The target was large ribosomal subunit protein uL29 from Myxococcota.

Target sequence: MKATEIRERSDAELVELENELRDQLIRLSVAKATQRIGNTAQLSRIRRDIARVKTVARERQLGFEGGRRPEASSEEVNS

Starting antibody Fv, with VH and VL each numbered sequentially: VH: EVTLKESGPALVKPTQTLTLTCTFSGFSLDSLAVGVGWIRQPPGKALEWLANIFGQDLESYNPSLKNRLTISKDTSKNQVVLTMTNMDPVDTATYYCARVRATRFNVWGQGTMVTVSS VL: DIQMTQSPSSLSASVGDRVTITCLASEDIKNRLAWYQQKPGKAPKLLIYAASTLQSGVPSRFSGSGSGTDYTLTISSLQPEDFATYYCQQNLYMDPTFGGGTKVEIK

This is the structural model for those sequences.
């Protein structure tokens, strides 16, 4: 998934996307362990996409509001 | 708005290859989190999953049908294609395509009836 | 593959009744279970996923429960539009399987 495609999503969509990618990672990992899939390239790709989603979400948290930074303590109230 | 529509032949002869196309809109197959799947239902019988394809060409197939199925996508046309070889009268069913999230099917096409007879 | 056994295969009920449908998996599916409603001549519709999470737009009279191998769909007060066939579906890994279906008929 390209970084530009990830950046097009809203904050709520990014949370959902991360959860769905993590769930898919679990399913793929078990499929590999049970020999249903022999290729591991998808595992590397999904881990990379999770990392990219987390990076974009963190960037928005720190500096998304037009050059102003939200205070980190005020955004850490809930998970 | 998310929509999917199945197209293909209504009648196939035994031993022939069935090719079904799912044309979708309102979403993209660009991540491993989103897919399109195929499910069939013989008249009066239960649903049977056939295959899924996700973004980045991740495919999965029903193990009992694996050697007869091929799923592919053309993202430029928003299409997913299912090919099923060596058709038999027991394969007579309504064939659905559906959007897949976490291997659940959250939006379905209307289905297309395929009859296999000589 | 993971086998899903659904019971009963059919039932008759009146409007206002509480209806319970069960789904038994051949192994622990860790709450990765979806429920679908299908009306005659129509495609299935997702009702519940993750065993108990209601899909957006689904009435609150529908609920899911269970864990491990045993799962239940409950309709708290049956409505005329709820007469349909219901399917469970496990989605633990990459190869989902469906139950045999439960037909709910008006009495």
């Amino acid at each position: 998934m390209k970084a530009t495609e990830i950046r097009e999503r809203s904050d709520a969509e990014l949370v959902e996307l991360e959860n769905e990618l993590r769930d898919q990672l679990i399913r793929l990992s078990v499929a590999k362990a049970t020999q249903r899939i022999g290729n591991t390239a998808q595992l590397s790709r999904i881990r990379r996409d999770i990392a990219r989603v987390k990076t974009v979400a963190r960037e928005r948290q720190l500096g998304f509001e037009g050059g102003r930074r939200p205070e980190a303590s005020s955004e850490e109230v809930n998970s | 708005e998310v929509t999917l529509k199945e197209s293909g032949p209504a009648l196939v002869k035994p031993t022939q290859t069935l090719t079904l196309t799912c044309t979708f809109s309102g979403f993209s197959l660009d991540s491993l989190a989103v897919g399109v799947g195929w499910i069939r239902q013989p008249p009066g019988k239960a649903l049977e999953w056939l295959a899924n394809i996700f973004g980045q060409d991740l495919e999965s197939y029903n193990p009992s049908l694996k050697n007869r199925l091929t799923i592919s996508k053309d993202t430029s046309k928003n299409q997913v294609v299912l090919t099923m070889t060596n058709m038999d009268p027991v394969d007579t069913a309504t064939y659905y395509c559906a959007r897949v999230r976490a291997t659940r099917f959250n939006v379905w096409g209307q289905g297309t009836m395929v009859t296999v007879s000589s | 593959d993971i086998q899903m056994t659904q019971s009963p295969s059919s039932l008759s009920a009146s409007v206002g009744d509480r209806v319970t449908i069960t789904c038994l998996a051949s192994e622990d599916i860790k709450n990765r279970l979806a429920w679908y409603q299908q009306k005659p001549g129509k495609a299935p519709k997702l009702l519940i996923y993750a065993a108990s999470t209601l899909q957006s737009g689904v009435p609150s009279r529908f609920s899911g429960s269970g864990s491990g191998t045993d799962y239940t769909l409950t309709i708290s007060s049956l409505q005329p539009e709820d007469f349909a066939t219901y399917y469970c579906q496990q989605n633990l890994y990459m190869d989902p399987t469906f139950g045999g279906g439960t037909k709910v008929e008006i009495k």

All structures and outcomes described here are predictions from a structural model, plausible but not verified by measurement.

In step 1, VH Q56Y was predicted to diminish binding. VH Gln56, in CDR-H2, had rested against target Arg45. The variant could not be placed reliably on the target, so the role of the larger ring remained unclear.

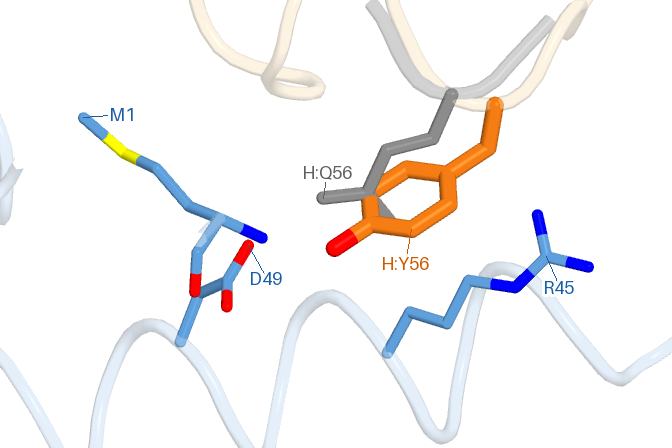
VH Q56Y overlaid on the earlier pose, with the old side chain gray, the new one orange, and target Met1, Arg45 and Asp49 blue. Dashes in these pictures mark polar contacts in a single prediction; the text counts only contacts that most of the models share.

In step 2, VH L32K lowered predicted affinity. VH Leu32, in CDR-H1, had packed against target Gln42 and Ile46 and made a backbone hydrogen bond with target Gln24. No dependable pose emerged, although a charge may be poorly suited to this partly nonpolar patch.

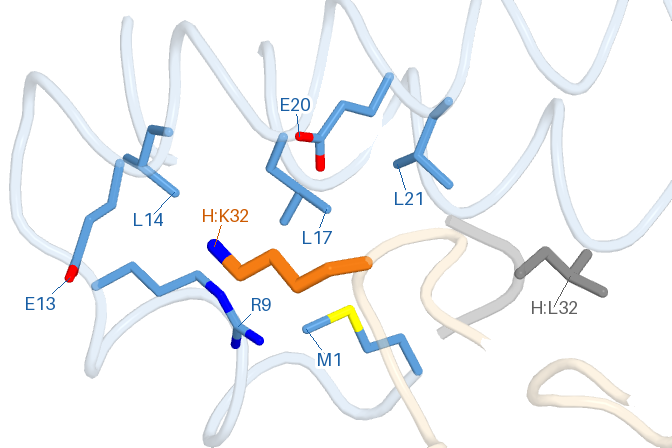
VH L32K overlaid on the earlier pose, near target Leu17, Glu20 and Leu21.

The step 3 variant, VL N91Q/Y93F/M94I, was expected to be a weaker binder. All three original CDR-L3 residues had engaged target Arg27, the first two by backbone hydrogen bonds and the methionine by packing. The new binding mode was uncertain, and no single mutation could be blamed.

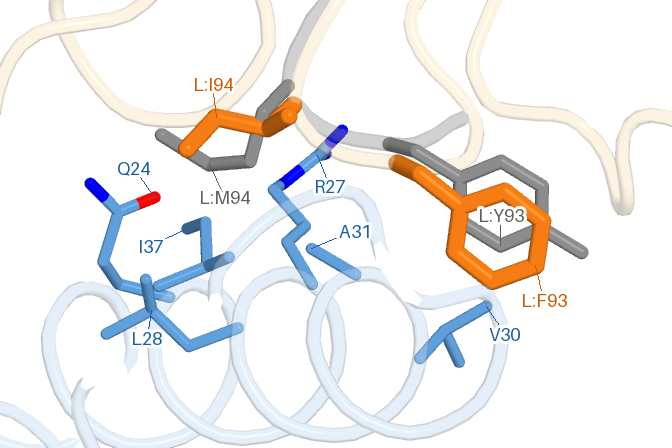
VL Y93F/M94I overlaid on the earlier pose, near target Arg27, Leu28 and Val30.

In step 4, VL Y93T was predicted to boost binding greatly, and the variant replaced the start as the running best. The tyrosine had lain against target Val30 and made a backbone hydrogen bond with target Arg27, whereas threonine only grazed both. In CDR-H3, VH Arg101 gained a salt bridge to target Glu16 and VH Thr103 met target Arg27, while VH packing against target Met1, Gln42 and Arg45 was lost. The smaller residue may have let the Fv settle in a way that favored CDR-H3.

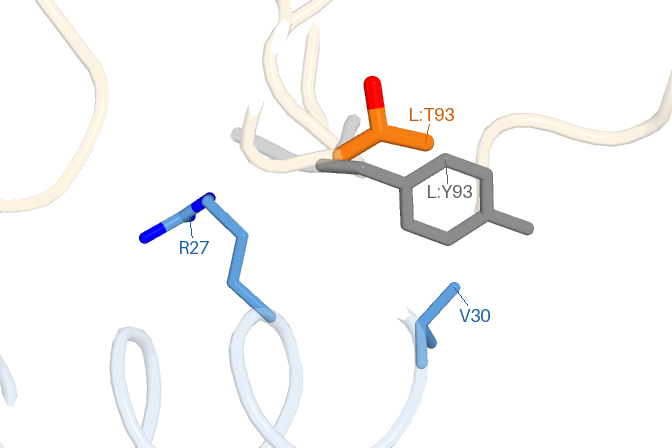
VL Y93T with target Arg27 and Val30.

Step 5 tested VH S31M/Q56R with VL N91V, and predicted affinity was lower. VH Arg56 replaced a hydrogen bond to target Asp49 with a salt bridge and added contacts with target Gln42 and Arg45, but sat near the like-charged target Arg52. VH Met31 made little contact, and VL Val91 kept the backbone bond to target Arg27. CDR-H1 lost polar links to target Arg9 and Gln24, which together with the repulsion may have outweighed the gains.

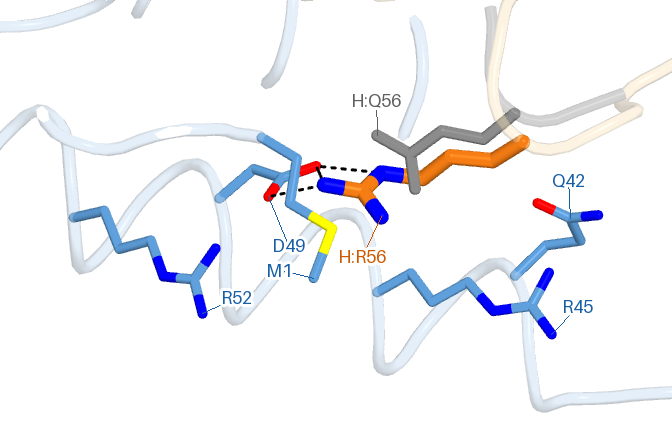
VH Q56R with target Gln42, Arg45, Asp49 and Arg52.

In step 6, VH S31M/R101H with VL D95W was predicted to diminish binding sharply. VH Arg101 had formed salt bridges with target Glu16 and Glu20, and VL Asp95 with target Arg36. Removing both charges was a plausible cause, but the modelled complex was too uncertain to show it.

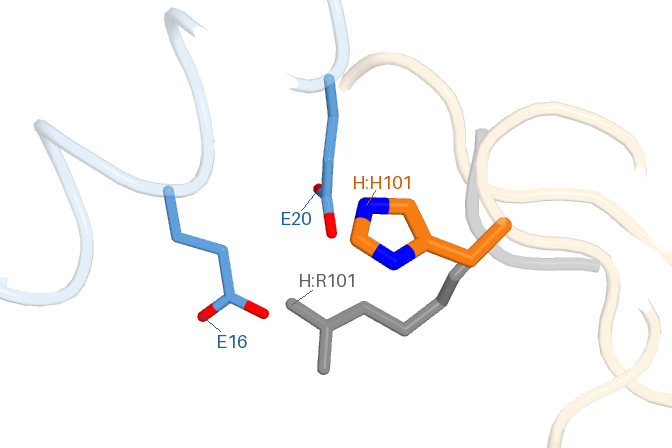
VH R101H overlaid on the earlier pose, with target Glu16 and Glu20.

With VL M94W in step 7, predicted affinity was much lower. Methionine had lain along target Arg27 and Leu28, while tryptophan contacted target Leu28 and Ala31. The bulky, rigid ring may have been unable to follow the arginine side chain as flexible methionine did.

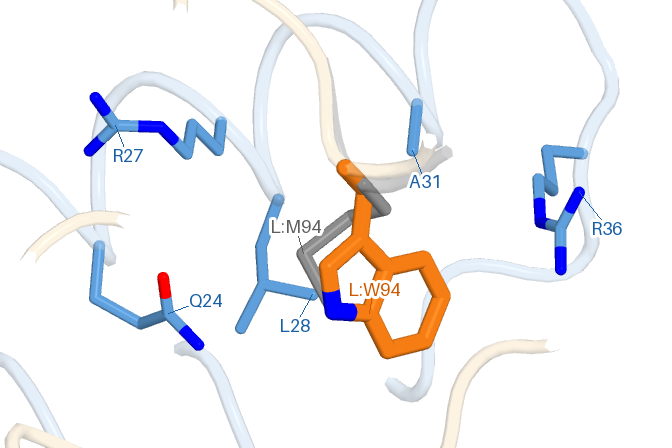
VL M94W with target Arg27, Leu28 and Ala31.

Step 8 introduced VH D30F/A33F/F54T, giving what was expected to be a far weaker binder. VH Asp30 had paired with target Arg9, VH Ala33 had fitted against target Glu20 and Leu21, and VH Phe54 had covered target Gln24. Without a trustworthy pose, the effects of lost charge and altered bulk could not be separated.

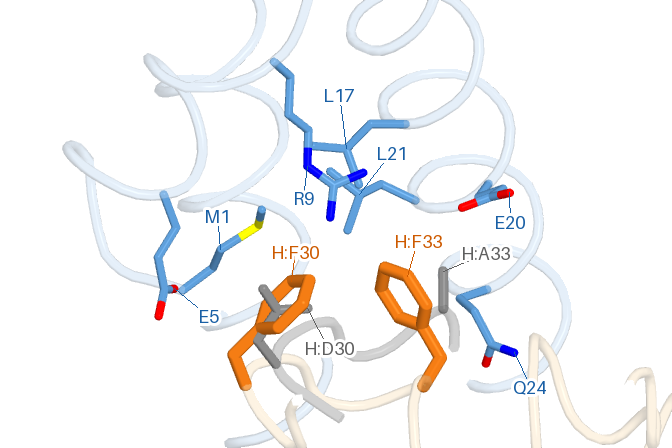
VH D30F/A33F with target Glu5, Arg9, Glu20 and Leu21.

In step 9, VH S31V reduced predicted affinity. The CDR-H1 serine had only brushed the target, and valine packed against target Met1. However, the salt bridges from VH Asp30 to target Arg9 and from VH Arg101 to target Glu16 disappeared, probably a poor exchange for the added packing.

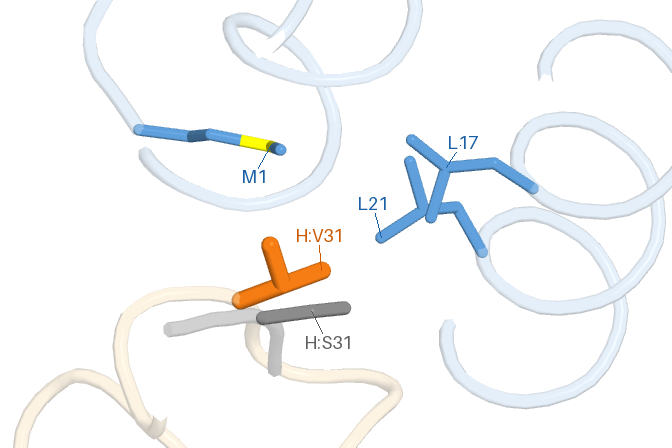
VH S31V with target Met1, Leu17 and Leu21.

In step 10, VL P96D raised predicted affinity and was carried forward alongside VL Y93T. The CDR-L3 proline had made no consistent contact, whereas aspartate formed a salt bridge with target Arg27. VL Thr93 also gained a backbone hydrogen bond to that arginine, and packing appeared at target Gln24 and Ile26. A countercharge for an arginine already surrounded by the binder was the likely benefit.

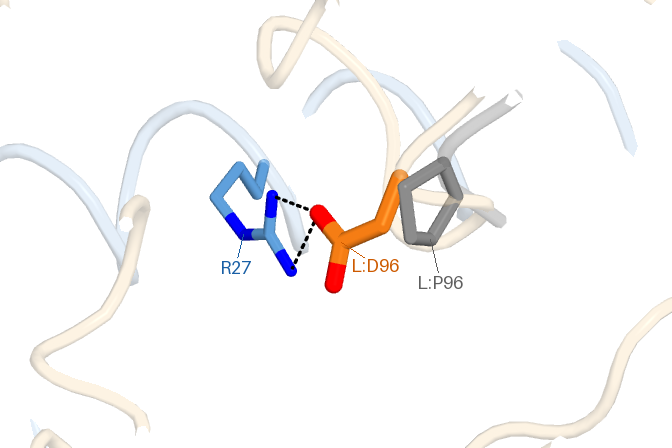
VL P96D with target Arg27.

VL R32E, in step 11, was predicted to diminish binding. The CDR-L1 arginine had formed a salt bridge with target Asp23 and leaned on target Ile26. Glutamate lost both contacts and placed a negative charge beside the aspartate, presumably turning attraction into repulsion.

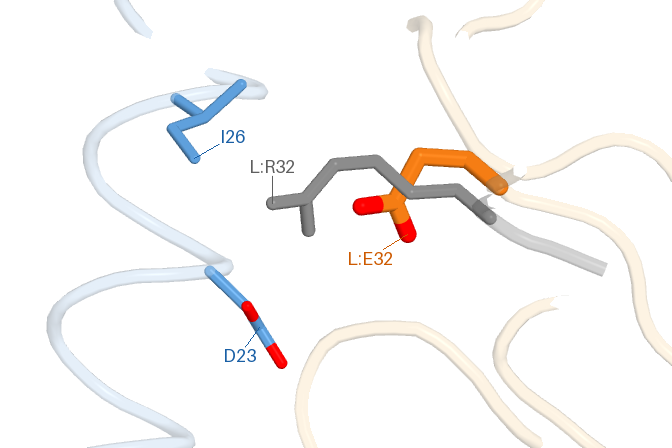
VL R32E with target Asp23 and Ile26.

Step 12 combined VH A33I/T103G with VL K30S and left predicted affinity about unchanged, so the mutations were not kept. VH Ile33 extended the alanine's packing to target Gln24, VH Gly103 largely withdrew from target Arg27, and VL position 30 had no stable contact either way. VH Arg101 also lost its bridge to target Glu16, and the gains and losses may have cancelled.

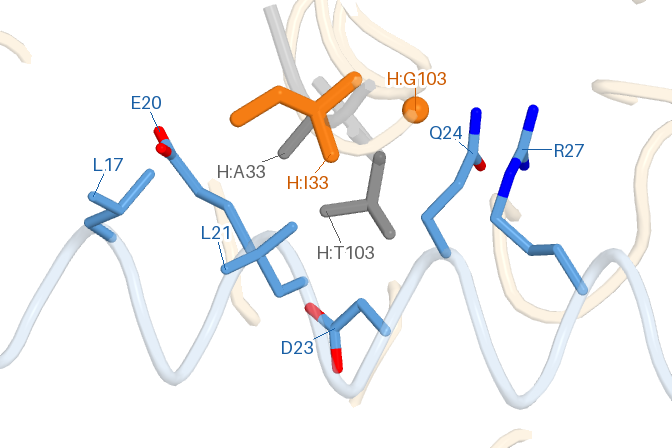
VH A33I/T103G with target Glu20, Leu21, Gln24 and Arg27.

The step 13 variant, VL N91Y, was expected to bind more weakly. The asparagine had made a backbone hydrogen bond with target Arg27, but the tyrosine only skimmed target Asp23 and Arg27. Packing at target Gln24 and Ile26 was also lost, suggesting that the ring fitted poorly in this background.

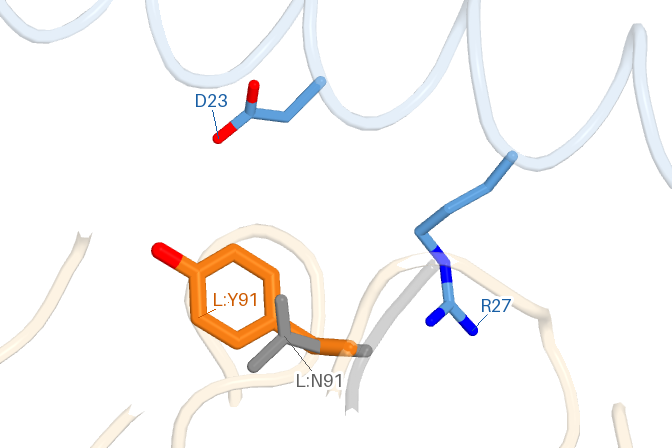
VL N91Y with target Asp23 and Arg27.

For VH F54W/L58D with VL M94Y in step 14, predicted affinity was far lower. Both new aromatic residues preserved the earlier packing, and VL Tyr94 added a hydrogen bond to target Gln24. In CDR-H2, VH Asp58 hydrogen-bonded to target Gln42 but gave up the leucine's contacts with target Gln24 and Leu28. That loss of nonpolar contact may have mattered, although no variant isolated it.

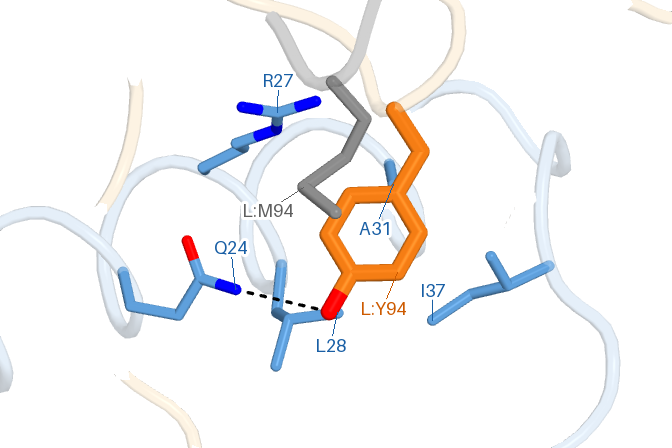
VL M94Y with target Gln24, Arg27 and Leu28.

In step 15, VH A33I/T103G with VL N91Y was predicted to boost binding, and this variant became the running best. VH Ile33 again reached target Gln24, and VH Gly103 again made little contact with target Arg27. This time VL Tyr91 kept the backbone bond to that arginine, while VH Gln56 gained a backbone bond to target Gln42 and VH Ala102 packed against target Gln24. The mutations had not helped in steps 12 and 13, so they appeared to depend on one another, perhaps because glycine made room for the ring.

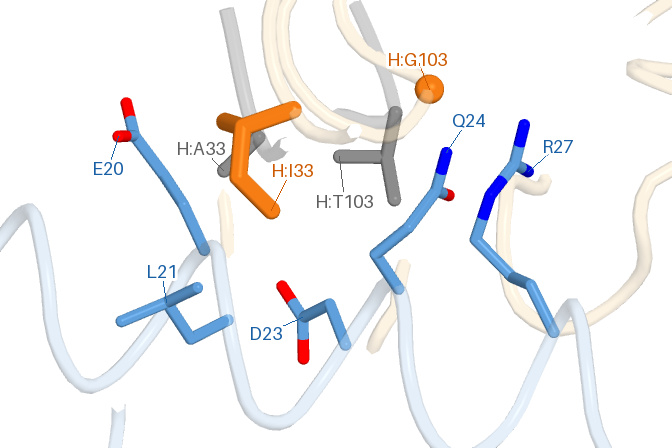
VH A33I/T103G with target Glu20, Leu21, Asp23, Gln24 and Arg27.

In step 16, VL Y49F had little effect on predicted affinity and was not retained. The framework tyrosine had hydrogen-bonded to and packed against target Glu16, while phenylalanine made no lasting contact. That interaction therefore seemed dispensable.

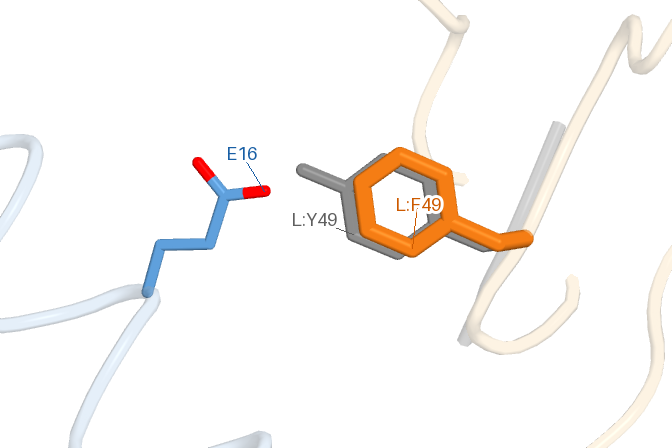
VL Y49F with target Glu16.

The step 17 variant, VL Y91F, was expected to bind about as well as the running best, which stayed in place. Phenylalanine preserved the backbone hydrogen bond to target Arg27, suggesting that the hydroxyl contributed little.

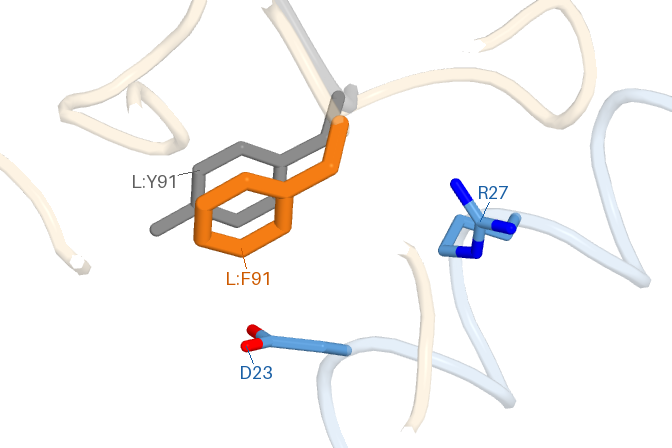
VL Y91F with target Asp23 and Arg27.

The best design overall came from step 15 and carried VH A33I/T103G and VL N91Y/Y93T/P96D. Its interface was modelled with confidence, and it was expected to be a much stronger binder than the start.

Final sequence: VH: EVTLKESGPALVKPTQTLTLTCTFSGFSLDSLIVGVGWIRQPPGKALEWLANIFGQDLESYNPSLKNRLTISKDTSKNQVVLTMTNMDPVDTATYYCARVRAGRFNVWGQGTMVTVSS VL: DIQMTQSPSSLSASVGDRVTITCLASEDIKNRLAWYQQKPGKAPKLLIYAASTLQSGVPSRFSGSGSGTDYTLTISSLQPEDFATYYCQQYLTMDDTFGGGTKVEIK

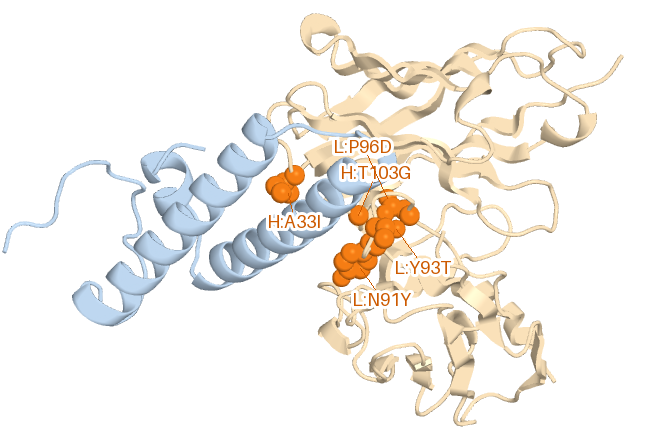
The final complex, with the target pale blue, the binder pale orange, and side chains that differ from the start as orange spheres.

Overall, the predictions favored a binder that surrounded target Arg27. This involved an acidic side chain at VL 96, flexible methionine at VL 94, small threonine at VL 93, and backbone hydrogen bonds from VL 91, VL 93 and VH 102. An aromatic ring at VL 91 was favored only alongside VH Ile33 and Gly103. The target's acidic residues were matched by positive charges, with VH Arg101 and Arg104 at the target's Glu16 and Glu20 patch and VL Arg32 at target Asp23. Nonpolar side chains at VH 32, 33, 54 and 58 covered the helical surface around target Leu21, Gln24, Leu28 and Ile46.

The predictions argued against reversing the charge at VL 32, and against lysine at VH 32, tryptophan at VL 94, tyrosine at VH 56 and valine at VH 31. Replacing VH Arg101, VH Leu58 or VL Asp95 also looked unfavorable, although each was tested only together with other mutations.